Biochemist: What is the target, and where does the binder sit?

Structural biologist: It is thymidylate kinase from Methanosarcina, an enzyme that phosphorylates thymidine monophosphate. A 65-residue minibinder lays two helices and their connecting loop against a largely helical, partly hydrophobic surface. All structures and binding effects here come from a prediction model, not from laboratory tests.

Biochemist: The target sequence is: MNQKPMFICITGIDGVGKTTHVNLIMGYLREKGIKCQYKWLRSHYFFSLPLLAFCRIAGYTRVSTLGDSQKCSYHEFYKSRFVSAFYPWILFFDTLLFTTIKVYIPMFFGTSIVCDRFVYDTLIDLAVAIKDNEIYKKPVGKLFLKLIPKNAIFTMLNLDKSTIISRRNELKDDESFNEHYILYQEFADKFSIETVNNYGNVNDVNRLIIDIFTSRMKCCFHT

The starting binder is: LEHFFRRFFRALYQVYDDQPARRYRDQGDRGDRDAREDPQFDYFFFRISVRLNYRFFHFIDHLLQ

Co-folded model of the target and the binder:
């Protein structure tokens, strides 16, 4: 009788239109009478805060201005073997804490989760910071991947770089944009993440995303 | 030691203020994002972390006396 809660995650680099599609998915689920919550699950910090503060003092984190609007932090943790060794573990315990509170507890009470970014995004950010594109193969990386709920449904939104920059001009000044772009393409291939190109009519693109998770939702009811 | 503590806590607030979610706060979306992203919840955990770090440094300062 009870429907099993869903975990639907939209992933992708900055500027591909994730927020728009997450809002449309939330609207779709509400029209169907499905109890759901929106979450934004890029890195959240609690145990990591002292180390991150130290990295700003010690020169392992640079802060730059992106366009004329926002400061952007560039984590250069690869400059310290100590930080590179400990940060992934401290970040993992933060991710475990916030995933438990924001994902597993609501899902235990029957709430579906629609989220903007999750573990793959965190692993990509980590890979850039420590200059290790294969962190997902290490013990801490494998533990990050174990945080993903069973039957989670991931969709990666994609656009070419020039289209992204035409929509979000400040990203031309993002020093790590190219590194992130390459890693998102590599992760989509490595983890077989369904990729949807966000060109053209937004509602047509959103229907493709909805079709991905509705087809898998039917499978979940047969277990 | 007092100088380092002031720099450290300033850096803690800077880390919180520079989080990616705050970077996109002014994208023009209506209040649904604030309620759904629950920024008061995230700030609550930040306040706890600041308080714990303050007690840790006070303990270290006492121990070095």
């Amino acid at each position: 009788m009870n429907q099993k809660p869903m975990f639907i995650c939209i992933t992708g680099i900055d500027g591909v239109g994730k927020t728009t599609h997450v809002n449309l998915i939330m609207g779709y689920l509400r029209e169907k009478g499905i109890k759901c919550q929106y979450k934004w699950l890029r890195s959240h910090y609690f145990f990591s805060l002292p180390l991150l503060a130290f990295c700003r003092i010690a020169g392992y984190t640079r802060v730059s201005t992106l366009g004329d609007s926002q400061k952007c932090s560039y984590h250069e943790f690869y400059k310290s073997r100590f930080v590179s060794a400990f940060y992934p573990w401290i970040l993992f315990f933060d991710t475990l804490l916030f995933t438990t509170i924001k994902v597993y507890i609501p899902m235990f009470f029957g709430t579906s989760i629609v989220c903007d970014r999750f573990v793959y995004d965190t692993l990509i950010d980590l890979a850039v910071a420590i200059k290790d594109n294969e962190i997902y193969k290490k013990p801490v990386g494998k533990l990050f991947l174990k945080l993903i709920p069973k039957n989670a449904i991931f969709t990666m939104l994609n656009l070419d770089k020039s289209t992204i920059i035409s929509r979000r001009n400040e990203l031309k000044d993002d020093e790590s944009f190219n590194e992130h772009y390459i890693l998102y393409q590599e992760f989509a291939d490595k983890f077989s993440i369904e990729t949807v190109n966000n060109y053209g009519n937004v509602n047509d693109v959103n229907r493709l995303i909805i079709d991905i998770f509705t087809s898998r939702m039917k499978c979940c009811f047969h277990t | 030691l007092e100088h380092f503590f002031r720099r450290f806590f300033r850096a803690l607030y800077q880390v919180y203020d520079d989080q990616p979610a705050r970077r996109y706060r002014d994208q023009g979306d209506r209040g649904d994002r604030d309620a759904r992203e629950d920024p008061q919840f995230d700030y609550f955990f930040f306040r706890i972390s600041v308080r714990l770090n303050y007690r840790f440094f006070h303990f270290i300062d006492h121990l070095l006396q």

Each variant is compared with the baseline, the best design so far. Do the binder mutations L12->R and D18->F together help or hurt?

Structural biologist: They hurt badly in the prediction, leaving no reliable pose. In the baseline's first helix, L12 rests against target L49 and A53, and D18 forms a salt bridge with target R56. The variant puts a charge on a greasy patch and removes an ion pair, and either could be responsible.

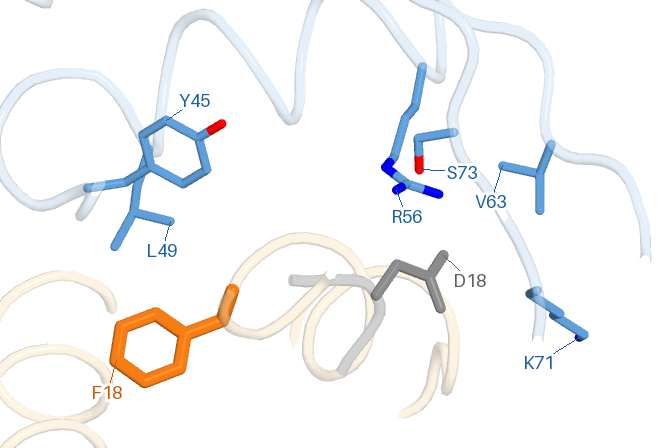
D18->F near target Y45, R56 and S73, with the variant laid onto the earlier pose; the old side chain is gray, the new one orange and target residues blue. In every panel, a dashed line is a polar contact in that particular model; a bond that most other predictions lack is treated as absent in the text.

Biochemist: Does R22->H damage binding?

Structural biologist: It doesn't; predicted binding is stable. In this pose neither side chain at this first-helix position holds a lasting contact with the target, so there is probably little to lose.

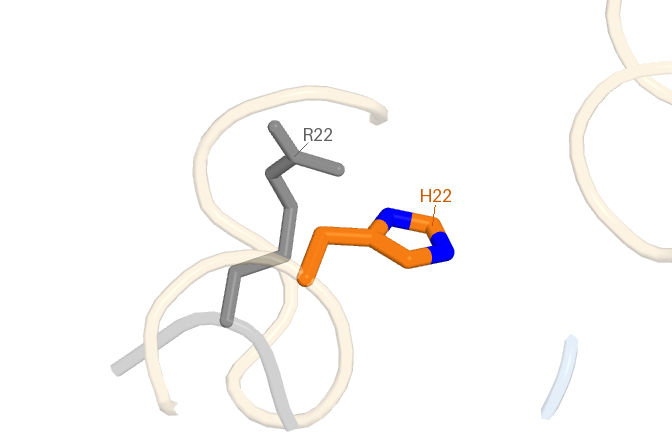
R22->H, with no target residue close enough to draw.

Biochemist: Would I regret ordering Q14->E with S49->N?

Structural biologist: Not really; predicted binding is about the same. E14 stays against target R56 and adds a salt bridge to it. On the second helix, N49 keeps serine's contact with target F46, hydrogen bonds to its backbone and reaches target L49. The pose shifts, and the added contacts bring no net gain.

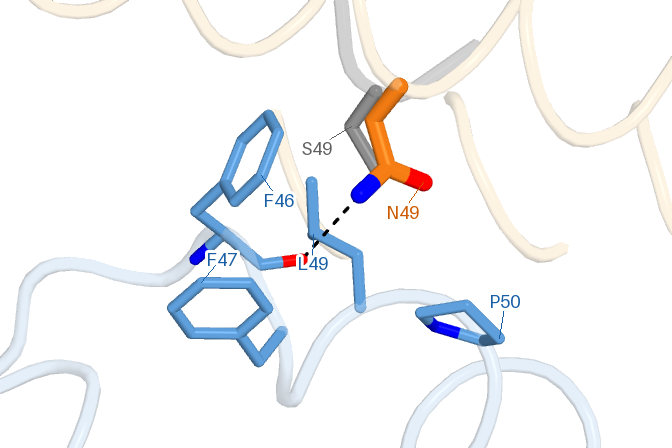
S49->N beside target F46, L49 and P50.

Biochemist: Would you expect D29->E to destabilise the complex?

Structural biologist: No, its stability likely stays the same. D29, in the loop, only grazes target T19, and glutamate keeps the charge without finding a steady partner. The binder moves, trading some contacts for others.

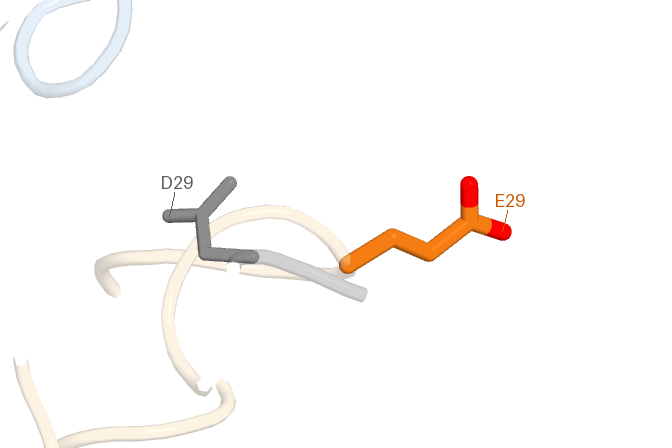
D29->E, with the old binder laid onto the new pose and no target residue close enough to draw.

Biochemist: Does R7->L with F45->P help or hurt?

Structural biologist: It hurts, by the prediction. Binder R7 lies against target I57, which leucine hardly reaches. On the second helix, F45 contacts target F46, F98 and I101; proline loses I101, and the pose shifts. Proline also lacks the backbone NH that a helix uses for hydrogen bonding, a plausible cost, though I can't separate the two mutations.

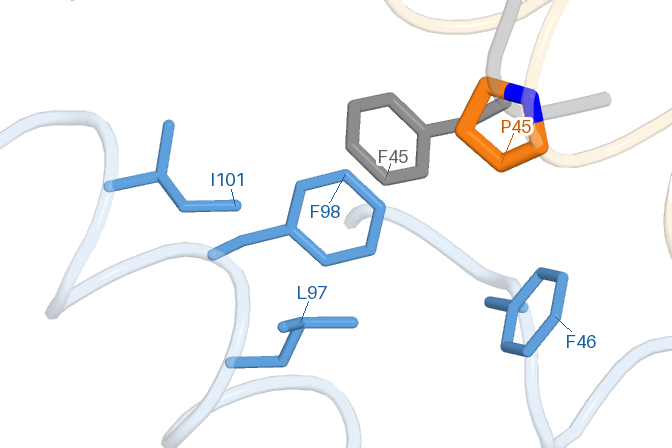
F45->P facing target F46, F98 and I101.

Biochemist: Assess whether S49->Y damages binding.

Structural biologist: It does; predicted binding suffers severely, and no convincing pose remains. The small serine sits directly against target F46. I infer that a broad, rigid ring cannot be accommodated where this helix approaches the target.

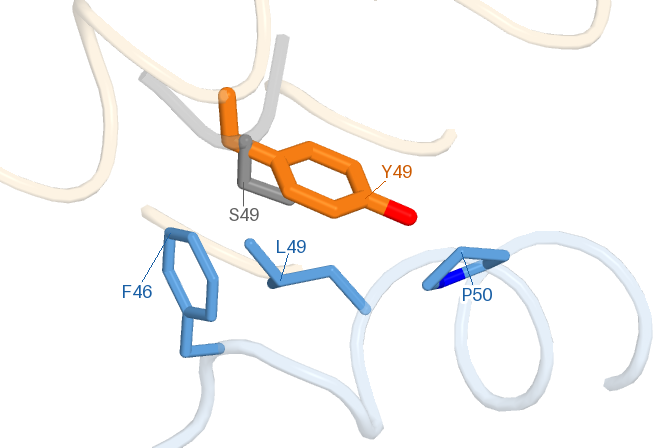
S49->Y near target F46, L49 and P50.

Biochemist: Is F8->M something I'd regret ordering?

Structural biologist: Probably; predicted binding gets worse. F8, on the first helix, covers target P50, A53 and I57. Methionine reaches all of them and F54 too, while the pose shifts. A flat ring may fit this patch better than a flexible chain that touches more neighbours.

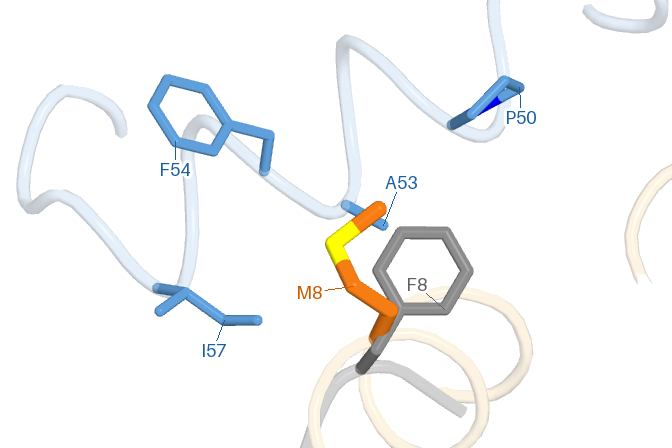
F8->M against target P50, A53, F54 and I57.

Biochemist: Would V15->Y with E37->I destabilise the complex?

Structural biologist: Yes, it is likely destabilised. Binder V15 nestles among target L49, L52 and R56. Tyrosine gains a hydrogen bond to target H75 but gives up L49, and the binder moves, losing contacts from its A11, Q14 and Q19. In the loop, E37 lies against target Y38 and W40, whereas isoleucine only brushes Y38. Either mutation could account for the decline.

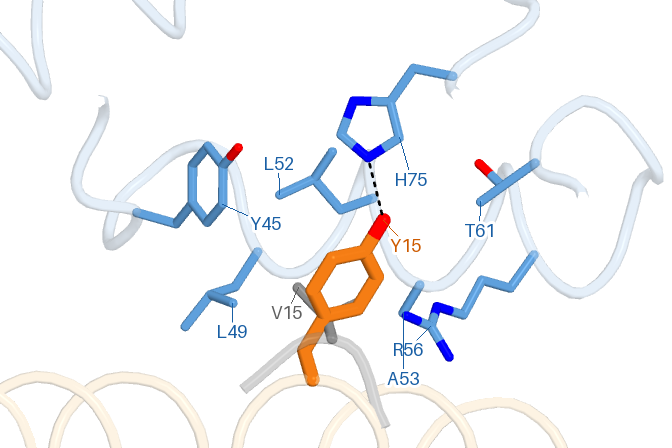
V15->Y among target L49, L52, R56 and H75.

Biochemist: Does A11->W with P20->V help or hurt?

Structural biologist: Neither, in the model. Tryptophan keeps alanine's contacts with target A53 and I57 and extends to R56, which binder Q14 leaves as the pose shifts. Later in that helix, P20 skims target W40 and R42, and valine has no steady contact. Position 11 seems to have room for bulk.

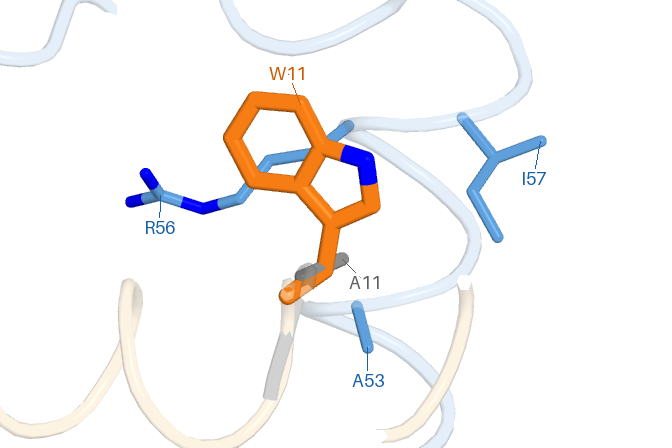
A11->W beside target A53, R56 and I57.

Biochemist: Do Q27->K and F45->A damage binding?

Structural biologist: They don't; predicted binding holds. Binder Q27 scarcely meets target R168, and lysine finds no partner. Alanine at 45 keeps target F98 but loses target F46 and I101. The ring therefore looks dispensable, which suggests that losing it was not the main trouble in the proline variant.

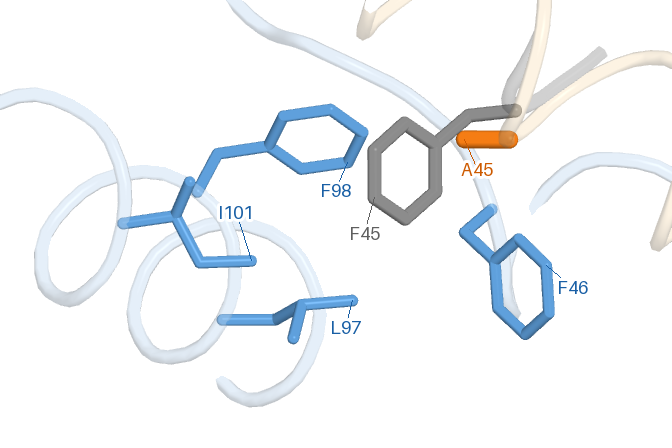
F45->A facing target F46, F98 and I101.

Biochemist: Would I regret ordering F45->M?

Structural biologist: No, it improves predicted binding and becomes the baseline. Methionine keeps target F46 and F98 while giving up I101. Elsewhere, binder L52 now meets target F46, and binder F4 meets target I57. Perhaps a flexible hydrophobic chain lets the helix settle better than a ring does, while filling more space than alanine.

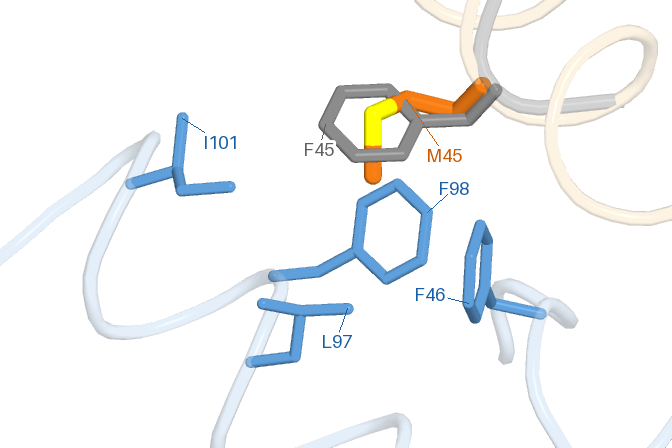
F45->M facing target F46, F98 and I101.

Biochemist: With M45 in place, would you expect D29->N to destabilise the complex?

Structural biologist: Yes, that is the prediction. Neither residue holds a steady target contact, so direct contacts don't explain it. The pose shifts, and binder Q19, A35 and R36 lose contacts with target Y45, Y38 and W40 respectively. Since glutamate was tolerated earlier, the negative charge may matter indirectly.

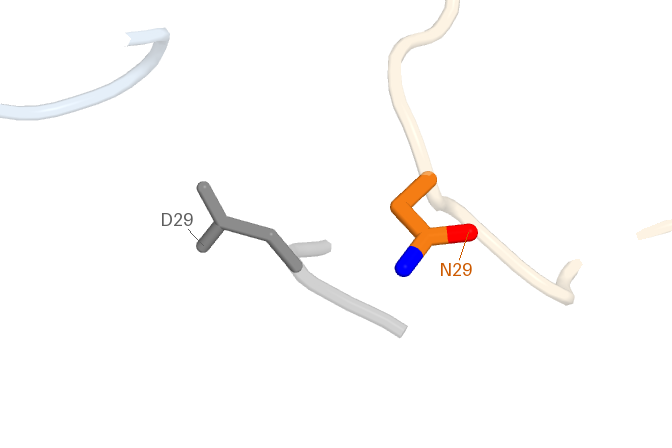
D29->N, with the old binder laid onto the new pose and no target residue close enough to draw.

Biochemist: Does R33->E with S49->T help or hurt?

Structural biologist: It is predicted to hurt. In this baseline, loop residue R33 makes a backbone hydrogen bond to target T19 and a salt bridge to E170, while lying against the like-charged R168. Glutamate keeps none of that. Binder S49 now hydrogen bonds to the backbone of target F46; threonine leaves that residue for target L49 and P50 as the pose shifts. Its branched side chain may fit poorly, but the blame could lie with either mutation.

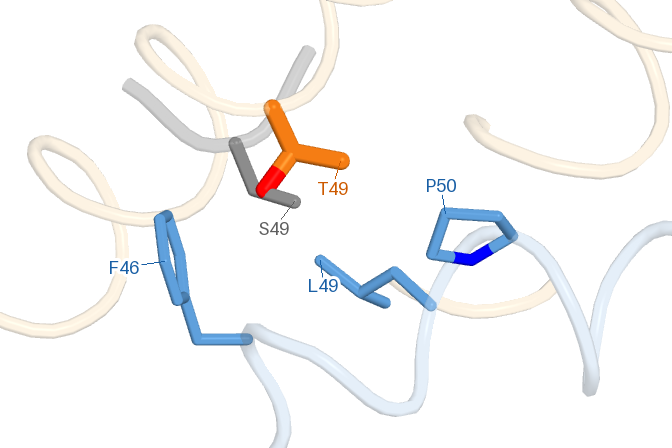
S49->T near target F46, L49 and P50.

Biochemist: Assess whether P20->V with R33->P damages binding.

Structural biologist: It doesn't; predicted binding improves, and both mutations join M45 in the baseline. Valine loses proline's contact with target W40, and P33 drops all of arginine's contacts, so those evidently aren't essential. In the shifted pose, binder D18 hydrogen bonds to target S73, and binder Q19 meets target W40 and the backbone of R42. Taking proline out of a helix and putting one in a loop may favor this arrangement. Neither gets sole credit, and P20->V gave no gain alongside A11->W.

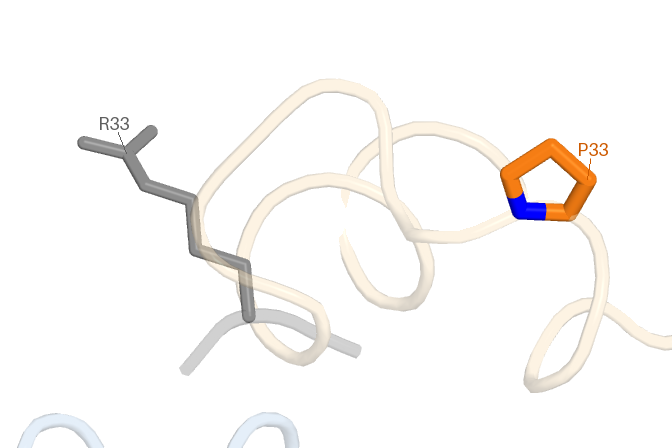
R33->P, with the old binder laid onto the new pose and no target residue close enough to draw.

Biochemist: Is R22->Q with S49->R something I'd regret ordering?

Structural biologist: Not really; predicted binding is essentially unchanged. Binder R22 now hydrogen bonds to target Y45 and pairs with D125, but sits against the positive R42. Glutamine gives up both bonds and that repulsion, resting on target W40 and R42. Arginine at 49 loses serine's hydrogen bond but lies along target F46, L49 and P50. So size alone seems not to explain the tyrosine result; arginine can presumably bend out of the way.

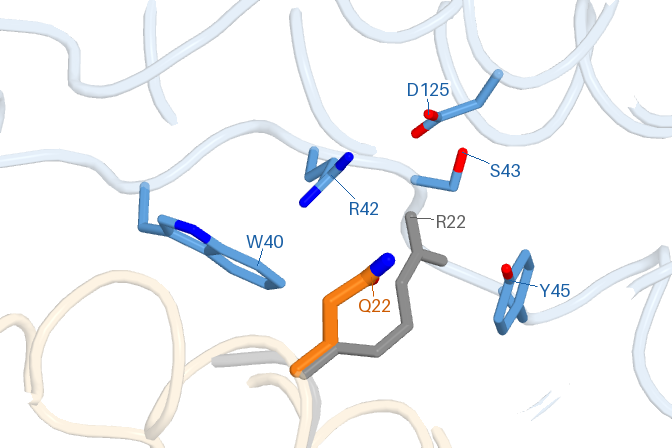
R22->Q among target W40, R42, Y45 and D125.

Biochemist: Would you expect L12->M with Q14->A to destabilise the complex?

Structural biologist: No, stability likely stays the same. Methionine keeps target L49 and exchanges A53 for P50, preserving a hydrophobic contact. Alanine still touches target R56, so position 14 appears undemanding. The baseline stays.

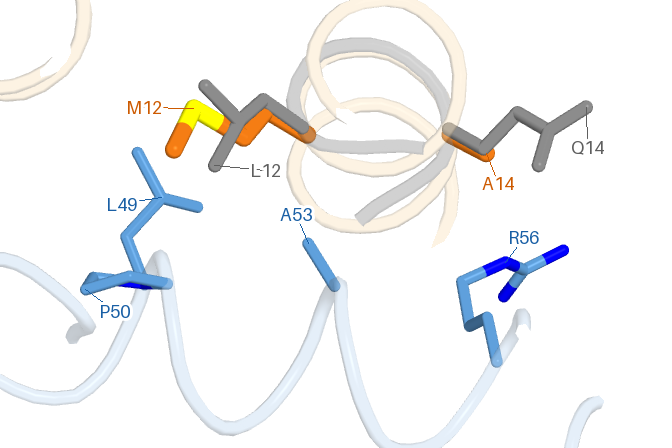
L12->M and Q14->A beside target L49, P50, A53 and R56.

Biochemist: Which design is best overall?

Structural biologist: The one carrying P20->V, R33->P and F45->M. It is predicted to bind far better than the start, with a confidently modelled interface.

Its sequence is: LEHFFRRFFRALYQVYDDQVARRYRDQGDRGDPDAREDPQFDYFMFRISVRLNYRFFHFIDHLLQ

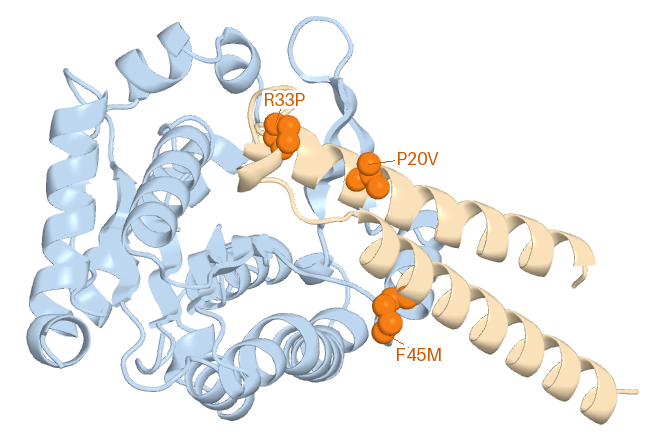
The whole final complex, with the target pale blue, the binder pale orange and side chains that differ from the start as orange spheres.

Biochemist: So what does this target want from a binder?

Structural biologist: The predictions favor hydrophobic cover for target L49, P50, L52, A53 and I57, supplied mainly by binder F8, A11, L12 and V15. They prefer phenylalanine to methionine at 8 and accept leucine or methionine at 12. On the second helix, binder F41, M45, I48 and L52 cover the patch formed by target F46, F98 and I101, with methionine the best residue tried at 45. Serine suits 49, where asparagine and arginine also appear tolerated.

Around these patches, the modelled interface pairs binder D18 with target R56, D26 with target R42 and R117, and E37 and D42 with target K102, though none of those pairs is tested alone. The predictions also favor valine at 20 together with proline at 33, and an acid at 29.

Avoid tyrosine at 49 and asparagine at 29. Be wary of arginine at 12, phenylalanine at 18, tyrosine at 15, proline at 45 and threonine at 49, although each lowers predicted binding in a pair whose other mutation may be responsible.